# A nanobody against Immunity protein 70

The target is Immunity protein 70 from Bacillales, or possibly one domain of it. The site is almost entirely helical, and it mixes many acidic side chains with aromatic ones and a few basic ones.

Target sequence: MITANEILSIIGDGTFLGRVFNKDVDWDAELDARDEAEFDQTWSSSYNKLEAIDPSEGTVIHEIRETVFKQTFQITQSPDLAGYVSDDFGLIAKAFENKIDIEFVNHLWDSYRKGSFPR

Starting nanobody: EVQLVESGGGLVQAGGSLRLFCAASGFTFGNYAMAWLRQAPGKRREWVADIREVGYEYYADSVKDRFTISRDNAKNTVSLQMNSLKPEDTAIYFCARLKRSFRRKWRRNLESVDYWGQGTQVTVSS

Predicted structure:
């Protein structure tokens, strides 16, 4: 499990998210898929679990969230999509920094690593 | 304990201006999106404006170009500059902290709010 600092390093020059988002995709349709009950409830459950363990957010996690928001928005011009990505990376970074193994969160990270927006 | 305390409300003539402030405490302010909502007499609470932790702003159509939301993370405040006020802007204005994990289908929906202030009255006379 990598650390929040390692995530920040990976996303640094924008090529990581460029592979995910520099595509001709209907991002509104992708966000509709994210809003389906099963995905949304699992995401919220993972968030609540991590908030119960550690409600704080460190400087590194905040920087990760800001960086991915700006990069995603620059690539896609979608503030909604940028918000979802920022929230995903906040969740991933919190789980990894606290060394909490949540299958759904690992799935989010694996999707991004493979160049896909998780849905 | 999360606290949101609004101030700056009052009585103003139509065409006038007011600036609302919300002082936040009990949480890491810079990590949360914040919003202003309002409730006119006999009406449902409605979205006015929100500002994300990274500074991206949204405005309801009815207030666009007249209201400006801003945040000062050093002072833990969010504010709403209200210009060219109209009688229909008369309402109780509420500061709100938004859930860090909200979805597009819940955006500008009361379910996205996890903490409310007590509200401040704005009355715009004709």
């Amino acid at each position: 499990m990598i650390t929040a600092n390692e995530i920040l390093s990976i996303i640094g020059d924008g090529t990581f998210l460029g592979r995910v988002f520099n595509k001709d995709v209907d991002w509104d349709a992708e966000l509709d898929a994210r809003d389906e009950a099963e995905f949304d409830q699992t995401w919220s459950s993972s968030y609540n679990k991590l908030e119960a363990i550690d409600p704080s957010e460190g400087t590194v996690i905040h920087e990760i969230r800001e960086t991915v928001f700006k990069q995603t928005f620059q690539i896609t011009q979608s503030p909604d999509l940028a918000g979802y990505v920022s929230d995903d990376f906040g969740l991933i970074a919190k789980a990894f920094e606290n060394k909490i193994d949540i299958e759904f969160v690992n799935h989010l990270w694996d999707s991004y690593r493979k160049g896909s927006f998780p849905r | 304990e999360v606290q949101l305390v609004e101030s700056g409300g009052g009585l103003v003539q139509a065409g006038g201006s007011l600036r609302l402030f919300c002082a936040a405490s009990g949480f890491t302010f810079g990590n949360y999106a914040m919003a202003w909502l309002r409730q006119a007499p006999g009406k449902r609470r409605e979205w006015v404006a929100d500002i994300r932790e990274v500074g991206y702003e949204y405005y309801a159509d009815s207030v666009k170009d007249r209201f400006t939301i801003s945040r000062d993370n050093a002072k833990n405040t969010v504010s709403l500059q209200m210009n060219s006020l109209k009688p229909e802007d008369t309402a109780i204005y509420f500061c709100a902290r938004l859930k860090r994990s909200f979805r597009r289908k819940w955006r500008r929906n009361l379910e996205s709010v996890d903490y409310w202030g007590q509200g401040t009255q704005v009355t715009v006379s004709s």

Residues are numbered sequentially along each chain, not by an antibody scheme. All structures here are computer models, and all outcomes are predicted rather than measured. Each trial is made on the best design so far, called the reference, and compared with it.

## CDR3 and CDR2 against the helices

Would swapping the starting design for the R104Y variant improve binding? No, the prediction is a large setback. The binder's Arg104, in CDR3, forms a salt bridge with target Asp32, lies against Leu31 and Tyr84, and makes a backbone hydrogen bond to Tyr84. With tyrosine, the nanobody cannot be placed reliably. A rigid, neutral ring is probably a poor substitute for a long cation in this acidic patch.

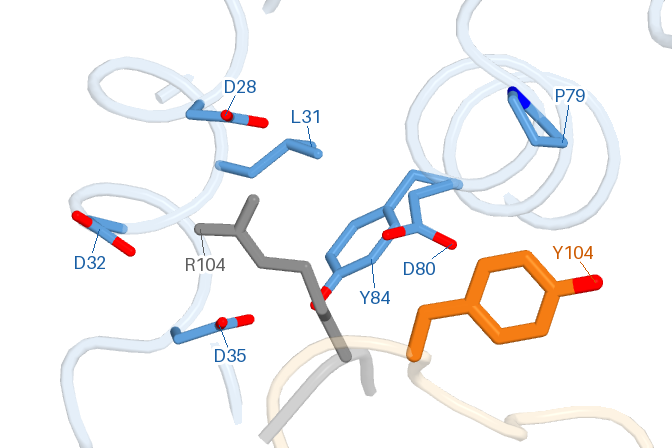
R104Y near target Leu31, Asp32 and Tyr84, with the old side chain gray, the new one orange and target residues blue. The close-ups each come from a single predicted structure, whose polar contacts are dashed; the discussion ignores those that don't recur across predictions.

What happens to binding with V54F? It is predicted to go up. In CDR2, Val54 rests only on target Phe69, whereas phenylalanine also reaches His62, Arg65 and Glu66. The broad ring seems to cover a helix face that valine cannot span. This variant becomes the reference.

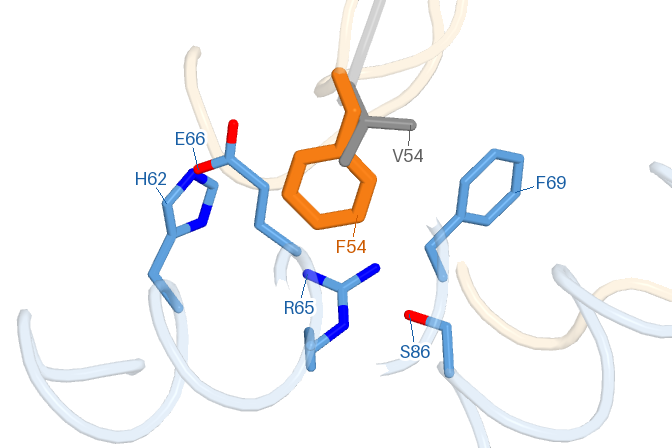
V54F beside target His62, Arg65, Glu66 and Phe69.

Does F102L gain or lose affinity? Neither; predicted affinity is conserved. Phe102 of CDR3 sits against target Gly83 and Tyr84, with a backbone hydrogen bond to Asp87. Leucine has only a backbone hydrogen bond to Tyr84. Nearby, the binder's Arg104 loses contacts with Asp28 and Asp80, but it and Lys105 gain backbone hydrogen bonds to Asp35, which may compensate. Phe102 stays.

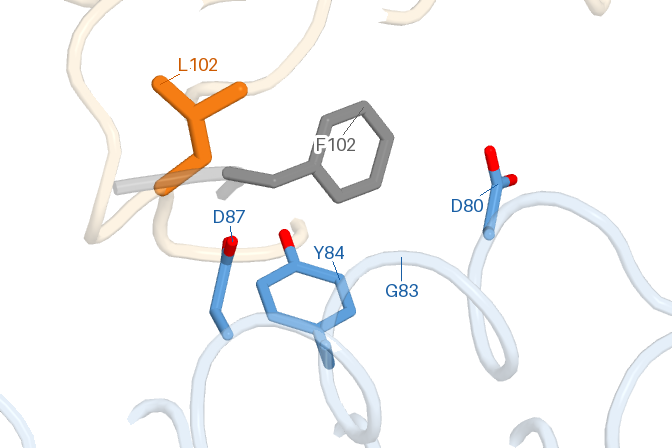
F102L with target Asp80, Gly83, Tyr84 and Asp87.

Which binds more tightly, the F54Q variant or the reference? The reference, by a wide predicted margin. The ring's contacts along the target helix give way to a complex with no dependable arrangement. Flexible, polar glutamine presumably cannot supply the same flat packing surface.

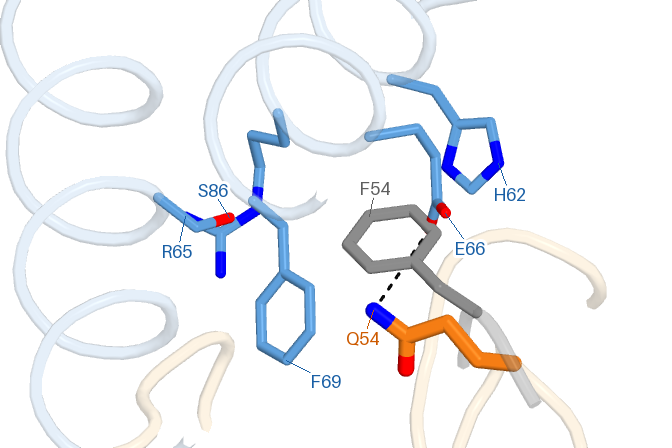
F54Q beside target His62, Arg65, Glu66 and Phe69.

## CDR1 and the target's His62

What is G30A likely to do to binding? Next to nothing, in the model. The binder's Gly30 only grazes target His62, and alanine does the same, so the added methyl group apparently finds little to do.

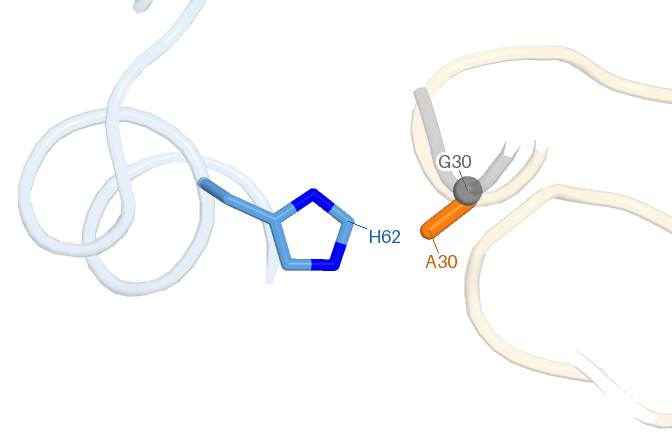
G30A next to target His62.

Is G30M affinity-enhancing, affinity-reducing or neutral? It is computed to be neutral. Methionine is long enough to settle against target His62, which glycine hardly reaches, yet the extra contact brings no evident benefit. Gly30 is kept.

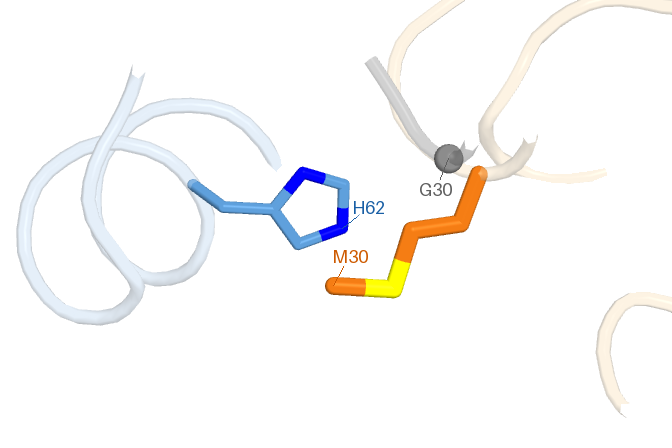
G30M next to target His62.

Would N31G improve on the reference? No, it is predicted to be a lateral move. The binder's Asn31 leans on target Glu57 and hydrogen-bonds to His62. Glycine gives up both but makes a backbone hydrogen bond to Arg65, perhaps an even trade. Asn31 remains.

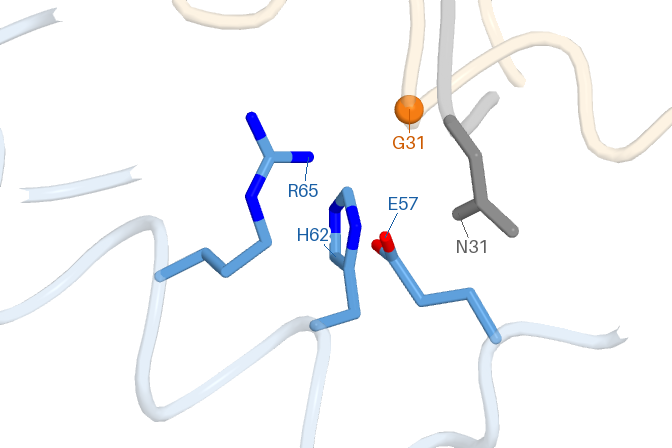
N31G with target Glu57, His62 and Arg65.

## Around the target's Arg65

What happens to binding in the R100N variant? It is expected to go down. Arg100 of CDR3 forms a salt bridge with target Glu57 and both rests on and hydrogen-bonds to Tyr47. Asparagine merely brushes Tyr47, Glu57 and Asp87. Losing reach and charge seems to cost more than is saved by removing a cation from beside the target's Arg65.

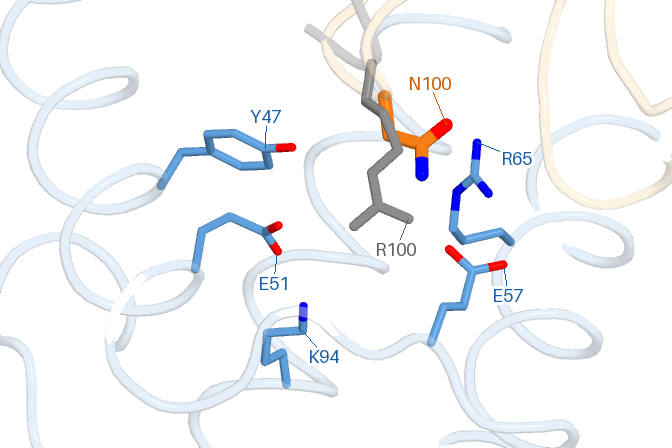
R100N among target Tyr47, Glu57, Arg65 and Lys94.

Does F54T gain or lose affinity? It loses a great deal of predicted affinity. Where phenylalanine spans the target helix from His62 to Phe69, threonine yields no trustworthy docking. It is shaped like the original valine, which does dock, so its polar hydroxyl may add to the handicap of being short.

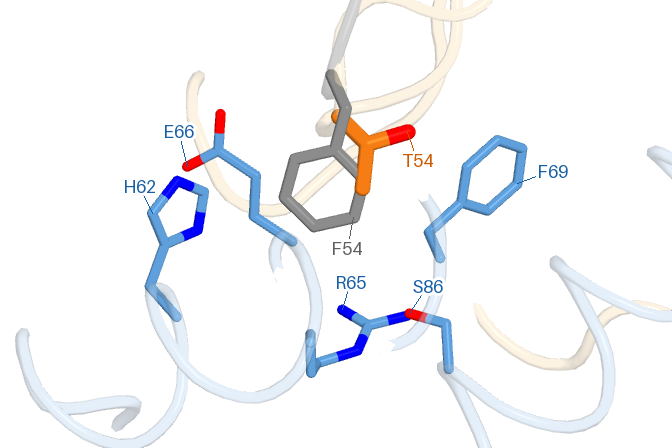
F54T beside target His62, Arg65, Glu66 and Phe69.

Between the R100W variant and the reference, which holds the target more tightly? The reference is predicted to. Tryptophan keeps contact with target Tyr47 and also presses against Arg65, Gly90, Leu91 and Lys94, but the Glu57 salt bridge and Tyr47 hydrogen bond are gone. Taken with asparagine, this suggests that arginine's polar interactions matter more here than bulk.

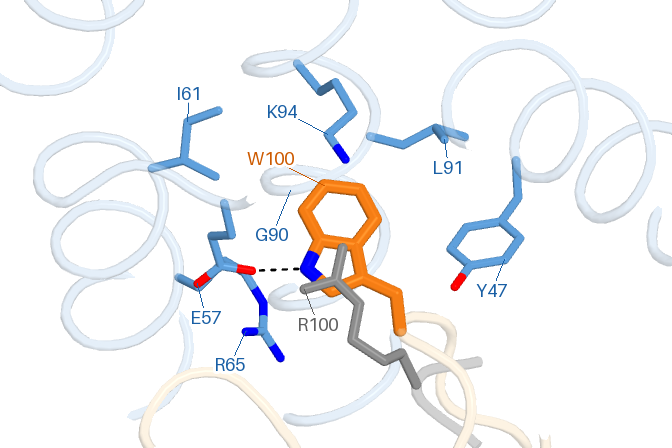
R100W among target Tyr47, Glu57, Arg65, Leu91 and Lys94.

What is F54L likely to do to binding? Diminish it sharply, according to the prediction. Leucine still meets target Glu66 and Phe69 and adds Lys70, but it leaves His62 and Arg65, while the binder's Asn31 slips off Glu57. Being hydrophobic is apparently not enough. The contacts do not explain why leucine trails phenylalanine further than the smaller valine does.

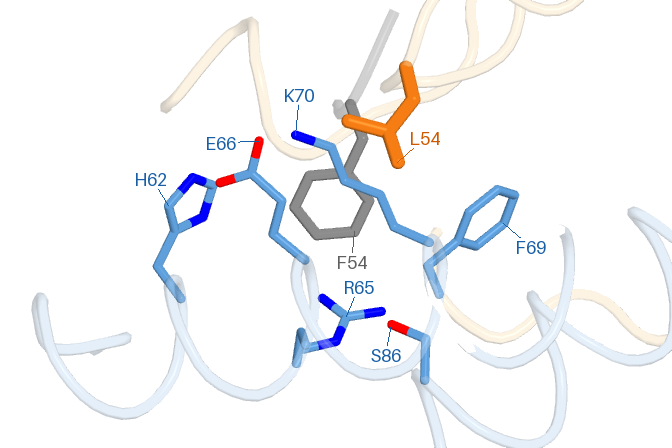
F54L beside target His62, Arg65, Glu66, Phe69 and Lys70.

How should we class F54R: enhancing, reducing or neutral? Affinity-reducing, as modelled. Arginine trades the ring's packing for a salt bridge with target Glu66, and the nanobody shifts. Its Val2 and Thr28 pick up target Pro55 and Ser56, but its Glu53 and Arg104 lose salt bridges to Arg65 and Asp28, respectively. The new charge pair seems to come at the expense of others.

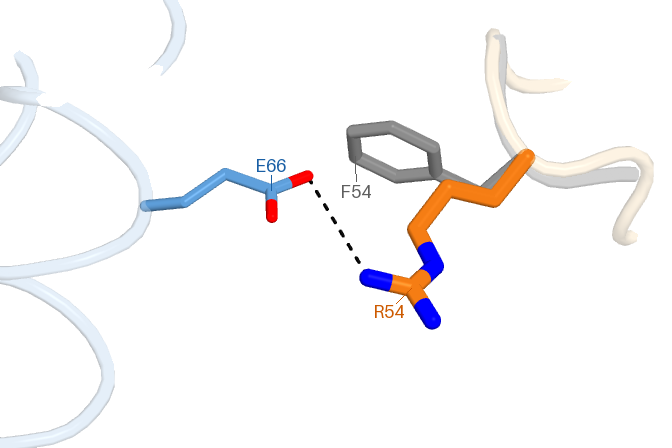
F54R with target Glu66, the old binder laid onto the new pose.

## Across the three loops

Would N31D+F102L be an improvement? No, a predicted setback. The binder's Asn31 had engaged target Glu57 and His62, and Phe102 had engaged Gly83, Tyr84 and Asp87. Neither replacement holds a stable contact, though Arg107 now lies against target Asp80. Since F102L alone is neutral, suspicion falls on aspartate, which Glu57 may repel, but the two changes could also act together.

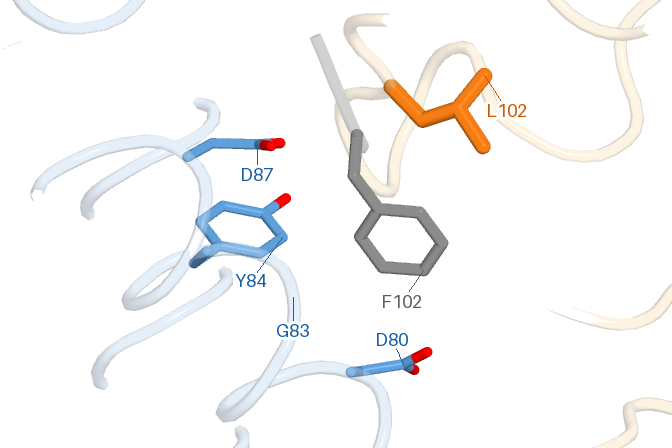
The F102L change with target Asp80, Gly83, Tyr84 and Asp87.

What happens to binding with E53R+F54G? It is predicted to fall steeply. In the reference, Glu53 pairs with target Arg65 and Phe54 covers the adjoining helix face; the variant finds no convincing position. Arginine would face a like charge, and glycine removes the ring, but this trial cannot apportion the blame.

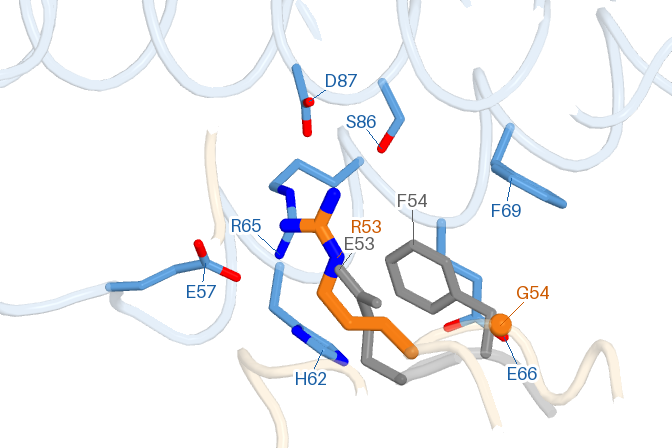
E53R+F54G laid onto the earlier design's pose, with target Glu57, His62, Arg65, Glu66 and Phe69.

Does S101Y+R107Q gain or lose affinity? It gains, and the predicted gain is large. In CDR3, Ser101 touches only target Trp43, whereas tyrosine fits against Trp43, Tyr47 and Asp87 and hydrogen-bonds to Ser44. Gln107 replaces arginine's salt bridge to target Asp80 with a hydrogen bond. A hydroxyl-bearing ring plausibly suits this aromatic patch, but neither change is tried alone, so the credit belongs to the pair. Both enter the reference.

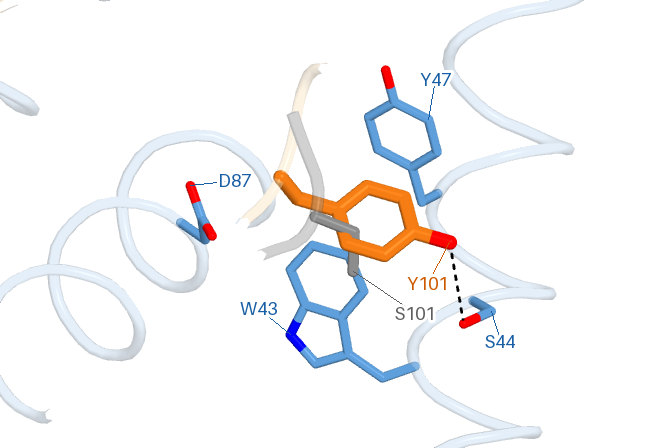
The S101Y change with target Trp43, Ser44, Tyr47 and Asp87.

Which binds more tightly, the R52N variant or this new reference? The variant is predicted to. Arg52 of CDR2 lies on target Phe69 and forms a salt bridge with Asp80, while asparagine just skims Phe69. The binder's Glu53 gains contact with His62, so the loop may sit more comfortably, but the contacts do not fully explain the gain. R52N is carried forward.

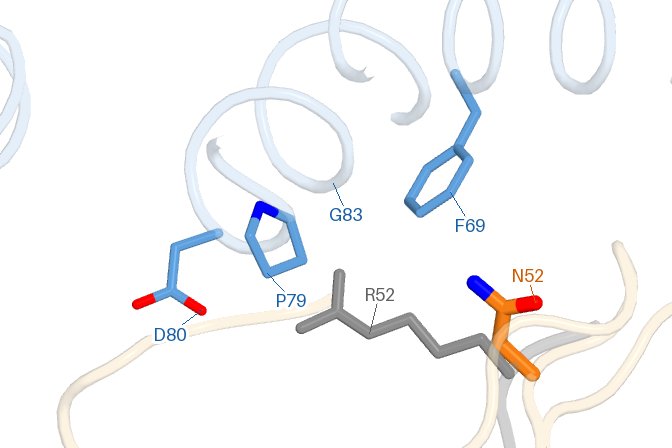
R52N with target Phe69, Pro79, Asp80 and Gly83.

## The whole interface

The best design overall carries R52N+V54F+S101Y+R107Q. It is predicted to bind far better than the start, and its interface is modelled with confidence.

Final sequence: EVQLVESGGGLVQAGGSLRLFCAASGFTFGNYAMAWLRQAPGKRREWVADINEFGYEYYADSVKDRFTISRDNAKNTVSLQMNSLKPEDTAIYFCARLKRYFRRKWQRNLESVDYWGQGTQVTVSS

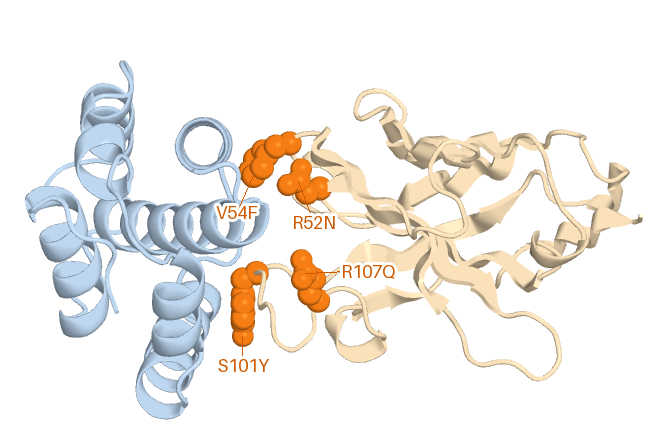
The final complex, with the target pale blue, the binder pale orange and side chains that differ from the start as orange spheres.

The predictions favor a binder that offers this target both positive charges and aromatic rings. In CDR3, they favor arginine at 104, facing target Asp28, Asp32 and Asp35, and at 100, reaching Glu57 and Tyr47. The binder's Arg103 and Lys105 pair with Asp40, though neither is varied. Tyr101, against target Trp43 and Tyr47, is favored together with Gln107.

In CDR2, they favor phenylalanine at 54 over every alternative tried, with Glu53 beside it pairing with target Arg65, and asparagine over arginine at 52. Binder positions 30, 31 and 102 tolerate the single changes tried, without benefit.

They argue against replacing Arg100 or Arg104 with the neutral residues tried, giving up the ring at 54, or combining Asp31 with Leu102. Even on this acidic surface, positive charge is favored only in particular places.